Engineer: The target is a DUF4296 domain-containing protein from Cytophagales: MRLIHPVNGRLERAMTMRTFLIIGLILFGCASKEAVPAGILTSEEMVEMYSEMYLAEEKVNRMGLPRDSAVKVFKIIERKVFEKTKVSDTVFRQSIHYYMDRPLEMEQIYTAVVDSLNLREQRTTVKSVKE

The starting design is a 71-residue minibinder: MAKFFAGFSPRVKKLLARNPDHFFLILKYYNEGDPEGLYAAYESFKKDLSPEEQEELSKAFKKLVARLESQ

This is the structural model for those sequences.
Amino acid sequence: MRLIHPVNGRLERAMTMRTFLIIGLILFGCASKEAVPAGILTSEEMVEMYSEMYLAEEKVNRMGLPRDSAVKVFKIIERKVFEKTKVSDTVFRQSIHYYMDRPLEMEQIYTAVVDSLNLREQRTTVKSVKE
Amino acid sequence: MAKFFAGFSPRVKKLLARNPDHFFLILKYYNEGDPEGLYAAYESFKKDLSPEEQEELSKAFKKLVARLESQ
């Protein structure tokens, strides 16, 4: 589908203002099909949040701290993740609860995080080397 | 994900959702097959809970560990 004018072809002369309206309607209509409830993060926003948390935990893990200390440090860094992503704690908690009842969607979110960060290969390599 | 959630009651799911940092760590360490990390996250989570919540979480955690150890 072309962005400018999929309805009437390539000449934009007489259709410039109407073309903008038509394009806007098409994009809005397509985007409205399966919107999440108000106050809930979209799947893409969940992927962003979990990607930042994953990277933060990997940094803490590389510090070589005892596990109980590493968990405590991660809890502090989570606050910085909220600041960076501009996601409120309340919205994030509500969103997690929403997706916990939708395990297929939650699995897709986590898989997208792992795939986008190439963590499957890194995790497998680290586990194999350490053993 | 369905296997990870299979042993979680609605109360445990709600408890985890209220504690996103602990939920994330438990999920990550479970998927990575890291029992030391999993135990550390669980112990840290317990300290923030009432005795009733600790019992609910303990039941769910035992199921997670059993699945992880069954490989």

How does it sit?

Analyst: Binder helix 3 supplies much of the interface, with F23 against target I96, M100 and M106, and F24 against target Y50, M53, Y54 and F74. The binder's N-terminus and first two helices cover the target from I96 to Y110, while helix 4 lies near target R67 and K75. All structures and binding effects discussed here are predicted by computation, not measured in a laboratory.

Engineer: Round 1 mutates the binder with K13D and A17H in helix 2, and G37H and D48W in helix 4. What happens?

Analyst: The predicted effect is strongly negative, and the binder cannot be placed reliably. Previously, K13 touched target M100, A17 met target I96 and H97, G37 grazed target R67, and D48 paired with target K75. Crowding at position 17 or losing that charge pair could contribute, but neither is isolated.

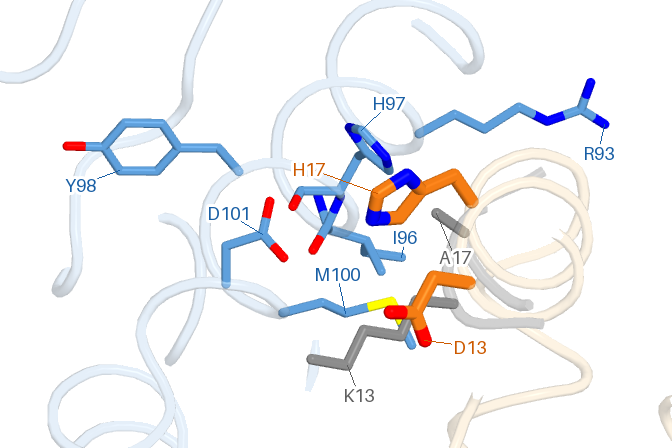
A17H and K13D overlaid on the earlier pose near target I96, H97 and M100, with old side chains gray, new ones orange and target residues blue. The close-ups each come from a single predicted structure, whose polar contacts are dashed; the text goes by what most predictions agree on, which may be fewer bonds.

Engineer: What about D21R in helix 3 with S44D in helix 4?

Analyst: The modelled interaction gets stronger, making this the baseline. Binder D21 sat near the like-charged target E78; in a shifted pose, R21 forms a salt bridge with target E57. S44 only brushed target V71, whereas D44 makes a salt bridge and a backbone hydrogen bond with target R67. Binder K13 also pairs with target D101. Better charge matching probably helps, though the mutations cannot be credited separately.

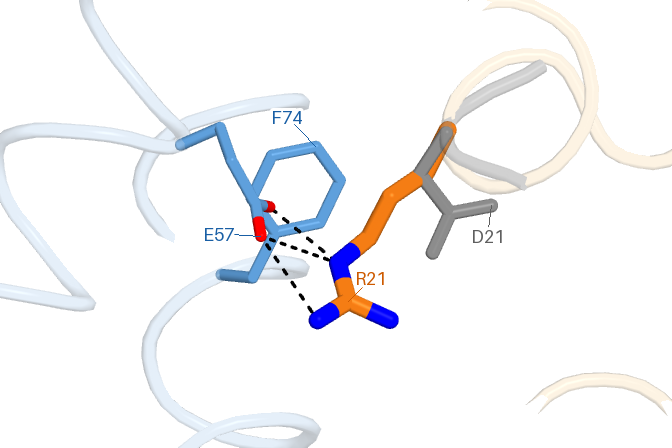
D21R beside target E57 and F74, with the old binder overlaid on the new pose.

Engineer: Round 3 tries K14E in helix 2 and K47R in helix 4.

Analyst: The pair is predicted to be deleterious. E14 adds a hydrogen bond to target H97, but R47 keeps a positive charge beside target R67. Losses elsewhere, including binder K13's salt bridge to target D101, may outweigh the gain.

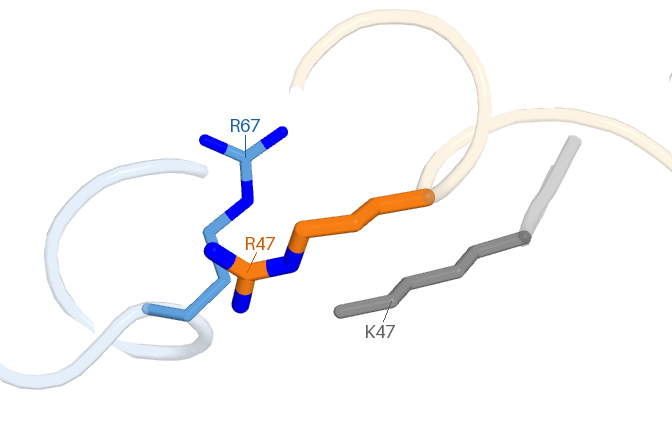
K47R beside target R67.

Engineer: And K28V alone, in helix 3?

Analyst: Modelled binding weakens. Lysine rests against target Y54, while valine scarcely reaches it, and binder D44 loses its backbone hydrogen bond. Lysine's long hydrocarbon stem likely suits that aromatic neighbor better.

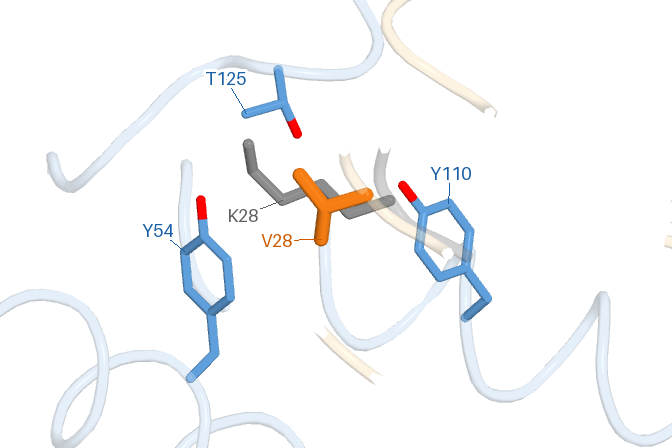
K28V near target Y54 and Y110.

Engineer: Round 5 makes F24Y in the same helix.

Analyst: The predicted interaction becomes much weaker, with no dependable pose. In the baseline, F24 contacts target Y50. Tyrosine adds just a hydroxyl, suggesting that this spot tolerates extra bulk or polarity poorly.

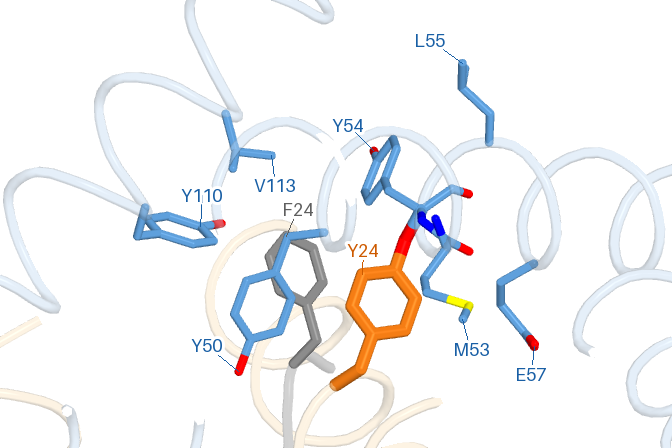
F24Y among target Y50, M53 and Y54.

Engineer: How do D44N and D48E fare in helix 4?

Analyst: They are predicted to be highly deleterious, leaving the binder's placement uncertain. Both baseline aspartates form salt bridges with target R67. Asparagine removes one charge and glutamate extends the other, plausibly disrupting that arrangement.

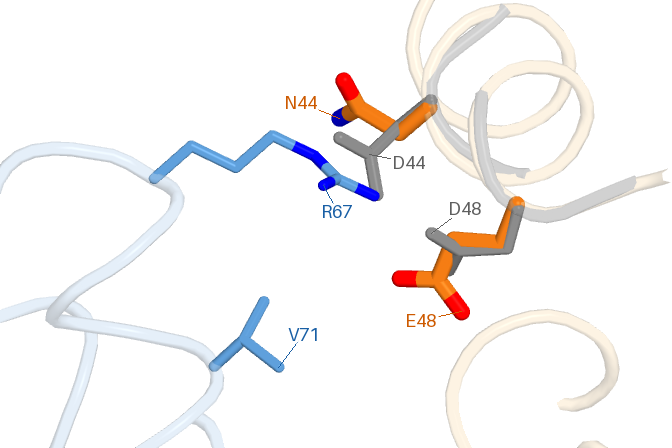
D44N and D48E overlaid on the earlier pose near target R67 and V71.

Engineer: Round 7 combines M1Q at the N-terminus with K13L in helix 2.

Analyst: A large negative effect is predicted, and no reliable pose emerges. M1 lay across target P103, M106, E107 and Y110, a largely nonpolar patch that may suit glutamine less. Leucine also cannot replace K13's salt bridge to target D101. Either could matter.

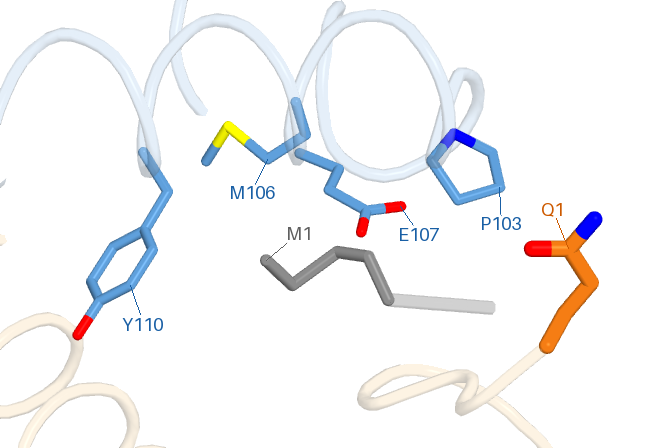
M1Q overlaid on the earlier pose near target P103, M106, E107 and Y110.

Engineer: What does F24M do in helix 3?

Analyst: It is predicted to be beneficial and joins the baseline. Where F24 contacted target Y50, M24 reaches target Y50, M53 and Y54 as the pose shifts. A flexible, nonpolar chain probably fits here better than either aromatic ring.

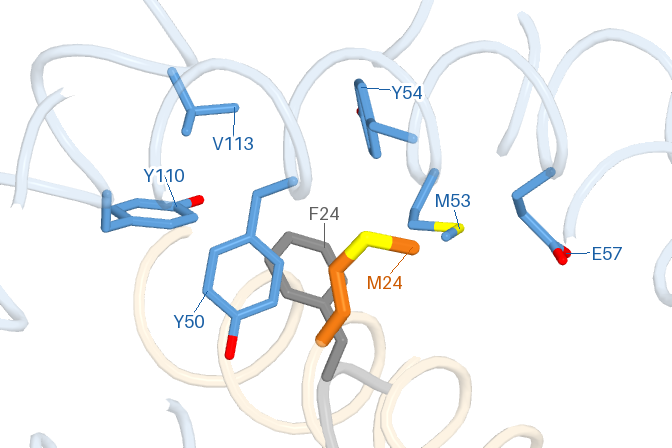
F24M among target Y50, M53 and Y54.

Engineer: Round 9 changes the N-terminus with M1L.

Analyst: The modelled interaction gets weaker. Methionine touches target P103, M106 and E107, but leucine keeps only E107. Its shorter, branched shape seems unable to span the patch.

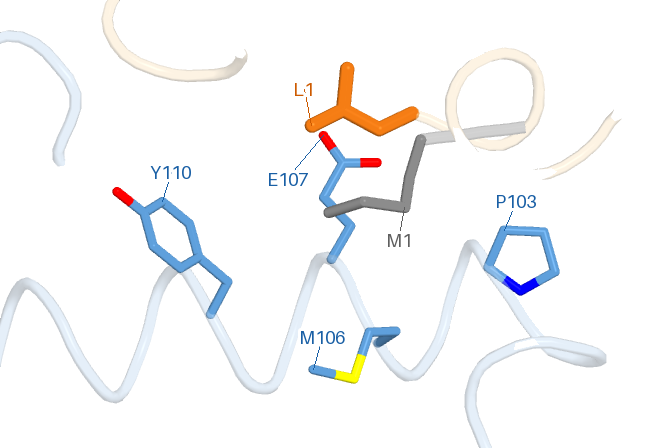
M1L near target P103, M106 and E107.

Engineer: Next come M1F, the helix 3 mutations R21Y and K28L, and E36K in helix 4.

Analyst: Together they are predicted to be strongly deleterious, with the pose unresolved. R21Y removes the charge that paired with target E57. M1F and K28L replace flexible chains lying against target M106 and Y54, respectively, while E36 had no consistent contact. The individual costs are unknown.

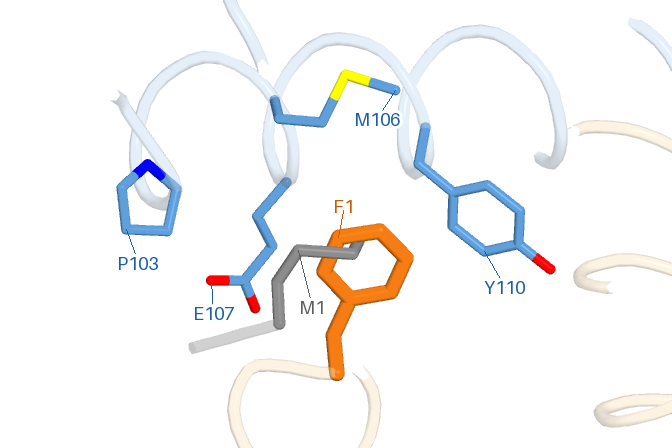
M1F near target P103, M106, E107 and Y110.

Engineer: Round 11 brings F5L, R21D, A40S and S70K, in helices 1, 3, 4 and 5.

Analyst: Computed binding is far weaker. L5 keeps target M100 and M106 and adds P103, while binder positions 40 and 70 still lack stable contacts. D21 stays against target F74 but cannot pair with target E57, making that charge reversal a plausible cause.

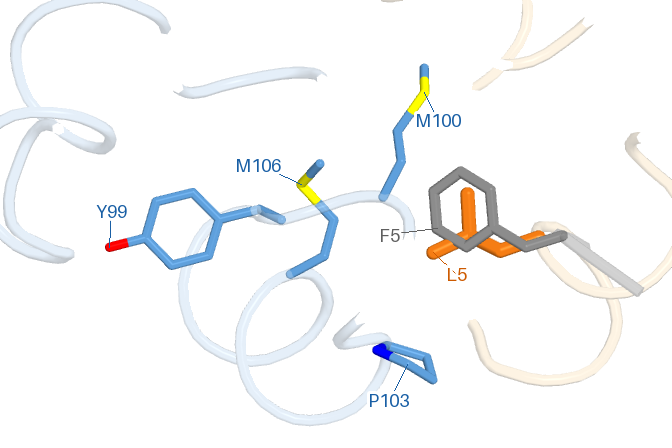
F5L near target M100, P103 and M106.

Engineer: What about R18F in helix 2, E32A in helix 3, and A40G and D44W in helix 4?

Analyst: The predicted effect is severely negative, and the new contacts cannot be trusted. Binder R18, E32 and A40 had little or no contact, whereas D44 engaged target R67. Tryptophan removes that charge pairing, and glycine may loosen the helix.

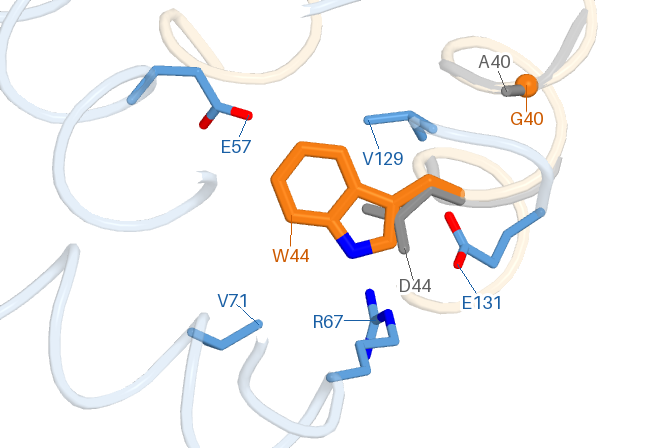
D44W and A40G overlaid on the earlier pose near target R67 and V71.

Engineer: Round 13 makes F5L, R18Q, L27M and Y42F, in helices 1 through 4.

Analyst: The predicted effect is positive, and all four enter the baseline. L5 again adds target P103, and M27 reaches target Y50 while retaining Y110. Binder M24 gains target E57, although binder F23 loses target Y50. Position 18 still only grazes target R93, and position 42 has no lasting contact. Improved nonpolar fit is a reasonable explanation, but no mutation earns the credit alone.

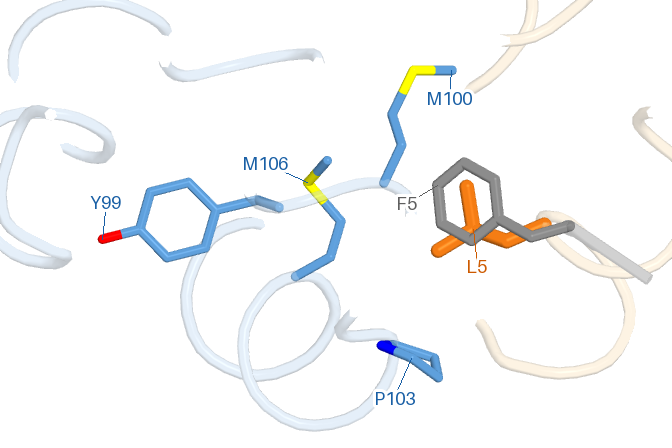
F5L beside target M100, P103 and M106.

Engineer: And K47E in helix 4?

Analyst: It weakens the modelled interaction. Glutamate turns a like-charge encounter with target R67 into a salt bridge, so the contacts do not explain the result.

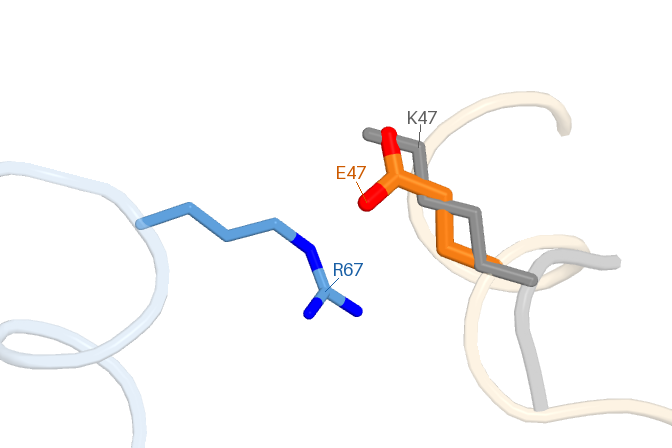
K47E beside target R67.

Engineer: Round 15 pairs L5Y in helix 1 with D44W in helix 4.

Analyst: Predicted binding weakens sharply. Y5 keeps leucine's partners, but binder M1 and A2 lose target P103. W44 still touches target R67, without the salt bridge or backbone hydrogen bond. Disruption at either site could be responsible.

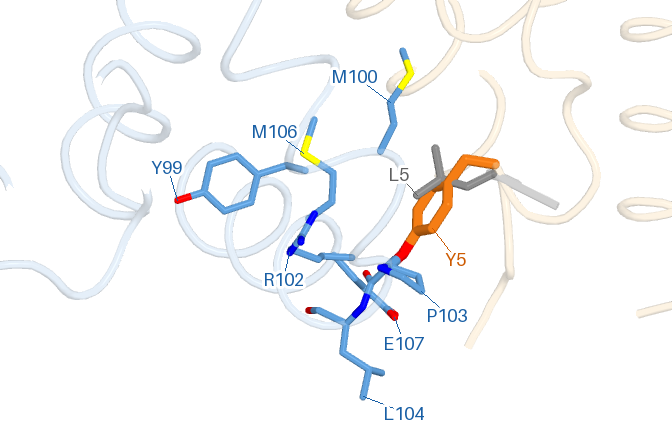
L5Y near target M100, P103 and M106.

Engineer: What happens with L25F in helix 3?

Analyst: It is predicted to be highly deleterious. Both side chains contact target E57, but the neighboring binder M24 loses target E57 and F74. The larger ring may nudge the helix out of its fit.

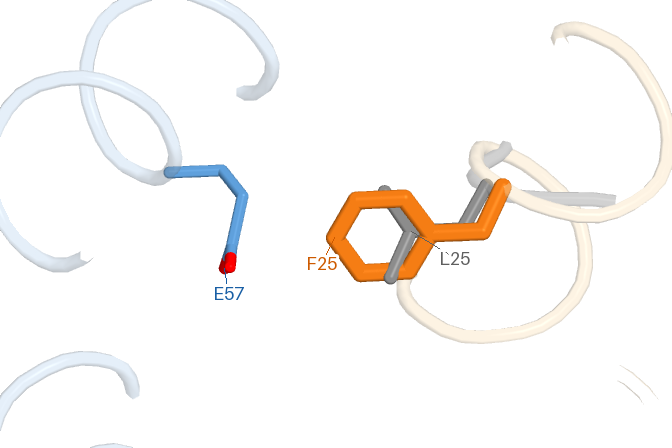
L25F beside target E57.

Engineer: Which design comes out best overall?

Analyst: The round 13 design, carrying F5L, R18Q, D21R, F24M, L27M, Y42F and S44D. Its interface is confidently modelled, and its predicted interaction is much stronger than the starting design's. Its sequence is: MAKFLAGFSPRVKKLLAQNPRHFMLIMKYYNEGDPEGLYAAFEDFKKDLSPEEQEELSKAFKKLVARLESQ

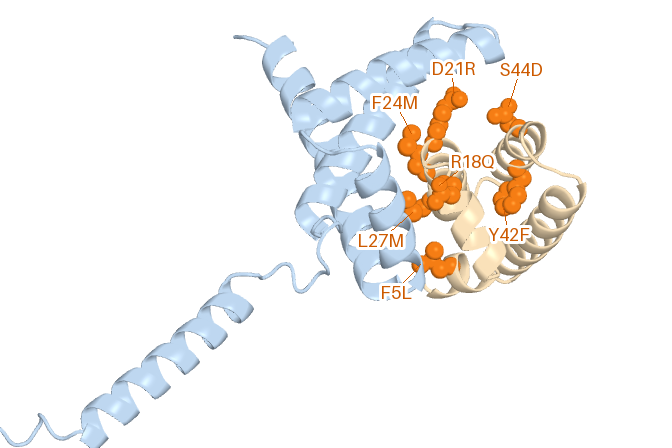
The final complex, with the target pale blue, the binder pale orange and side chains that differ from the start as orange spheres.

Engineer: So what does this target want from a binder?

Analyst: The predictions favor a nonpolar center flanked by matched charges. The clearest preferences, from single mutations, are flexible methionine at binder position 24 against target Y50, M53 and Y54, methionine at 1 across target P103 and M106, leucine at 25, and long-reaching lysine at 28. Binder L5 and M27 are supported only as part of a group, while the unchanged F23 covers target I96, M100 and M106.

Around that center, the favored design pairs binder R21 with target E57, binder K13 with target D101, and binder D44 and D48 with target R67, though that evidence comes from combined mutations. The predictions argue against removing those charges, putting aromatic rings at binder positions 24 or 25, shortening the side chains at 1 or 28, or assuming that another salt bridge to target R67 will help.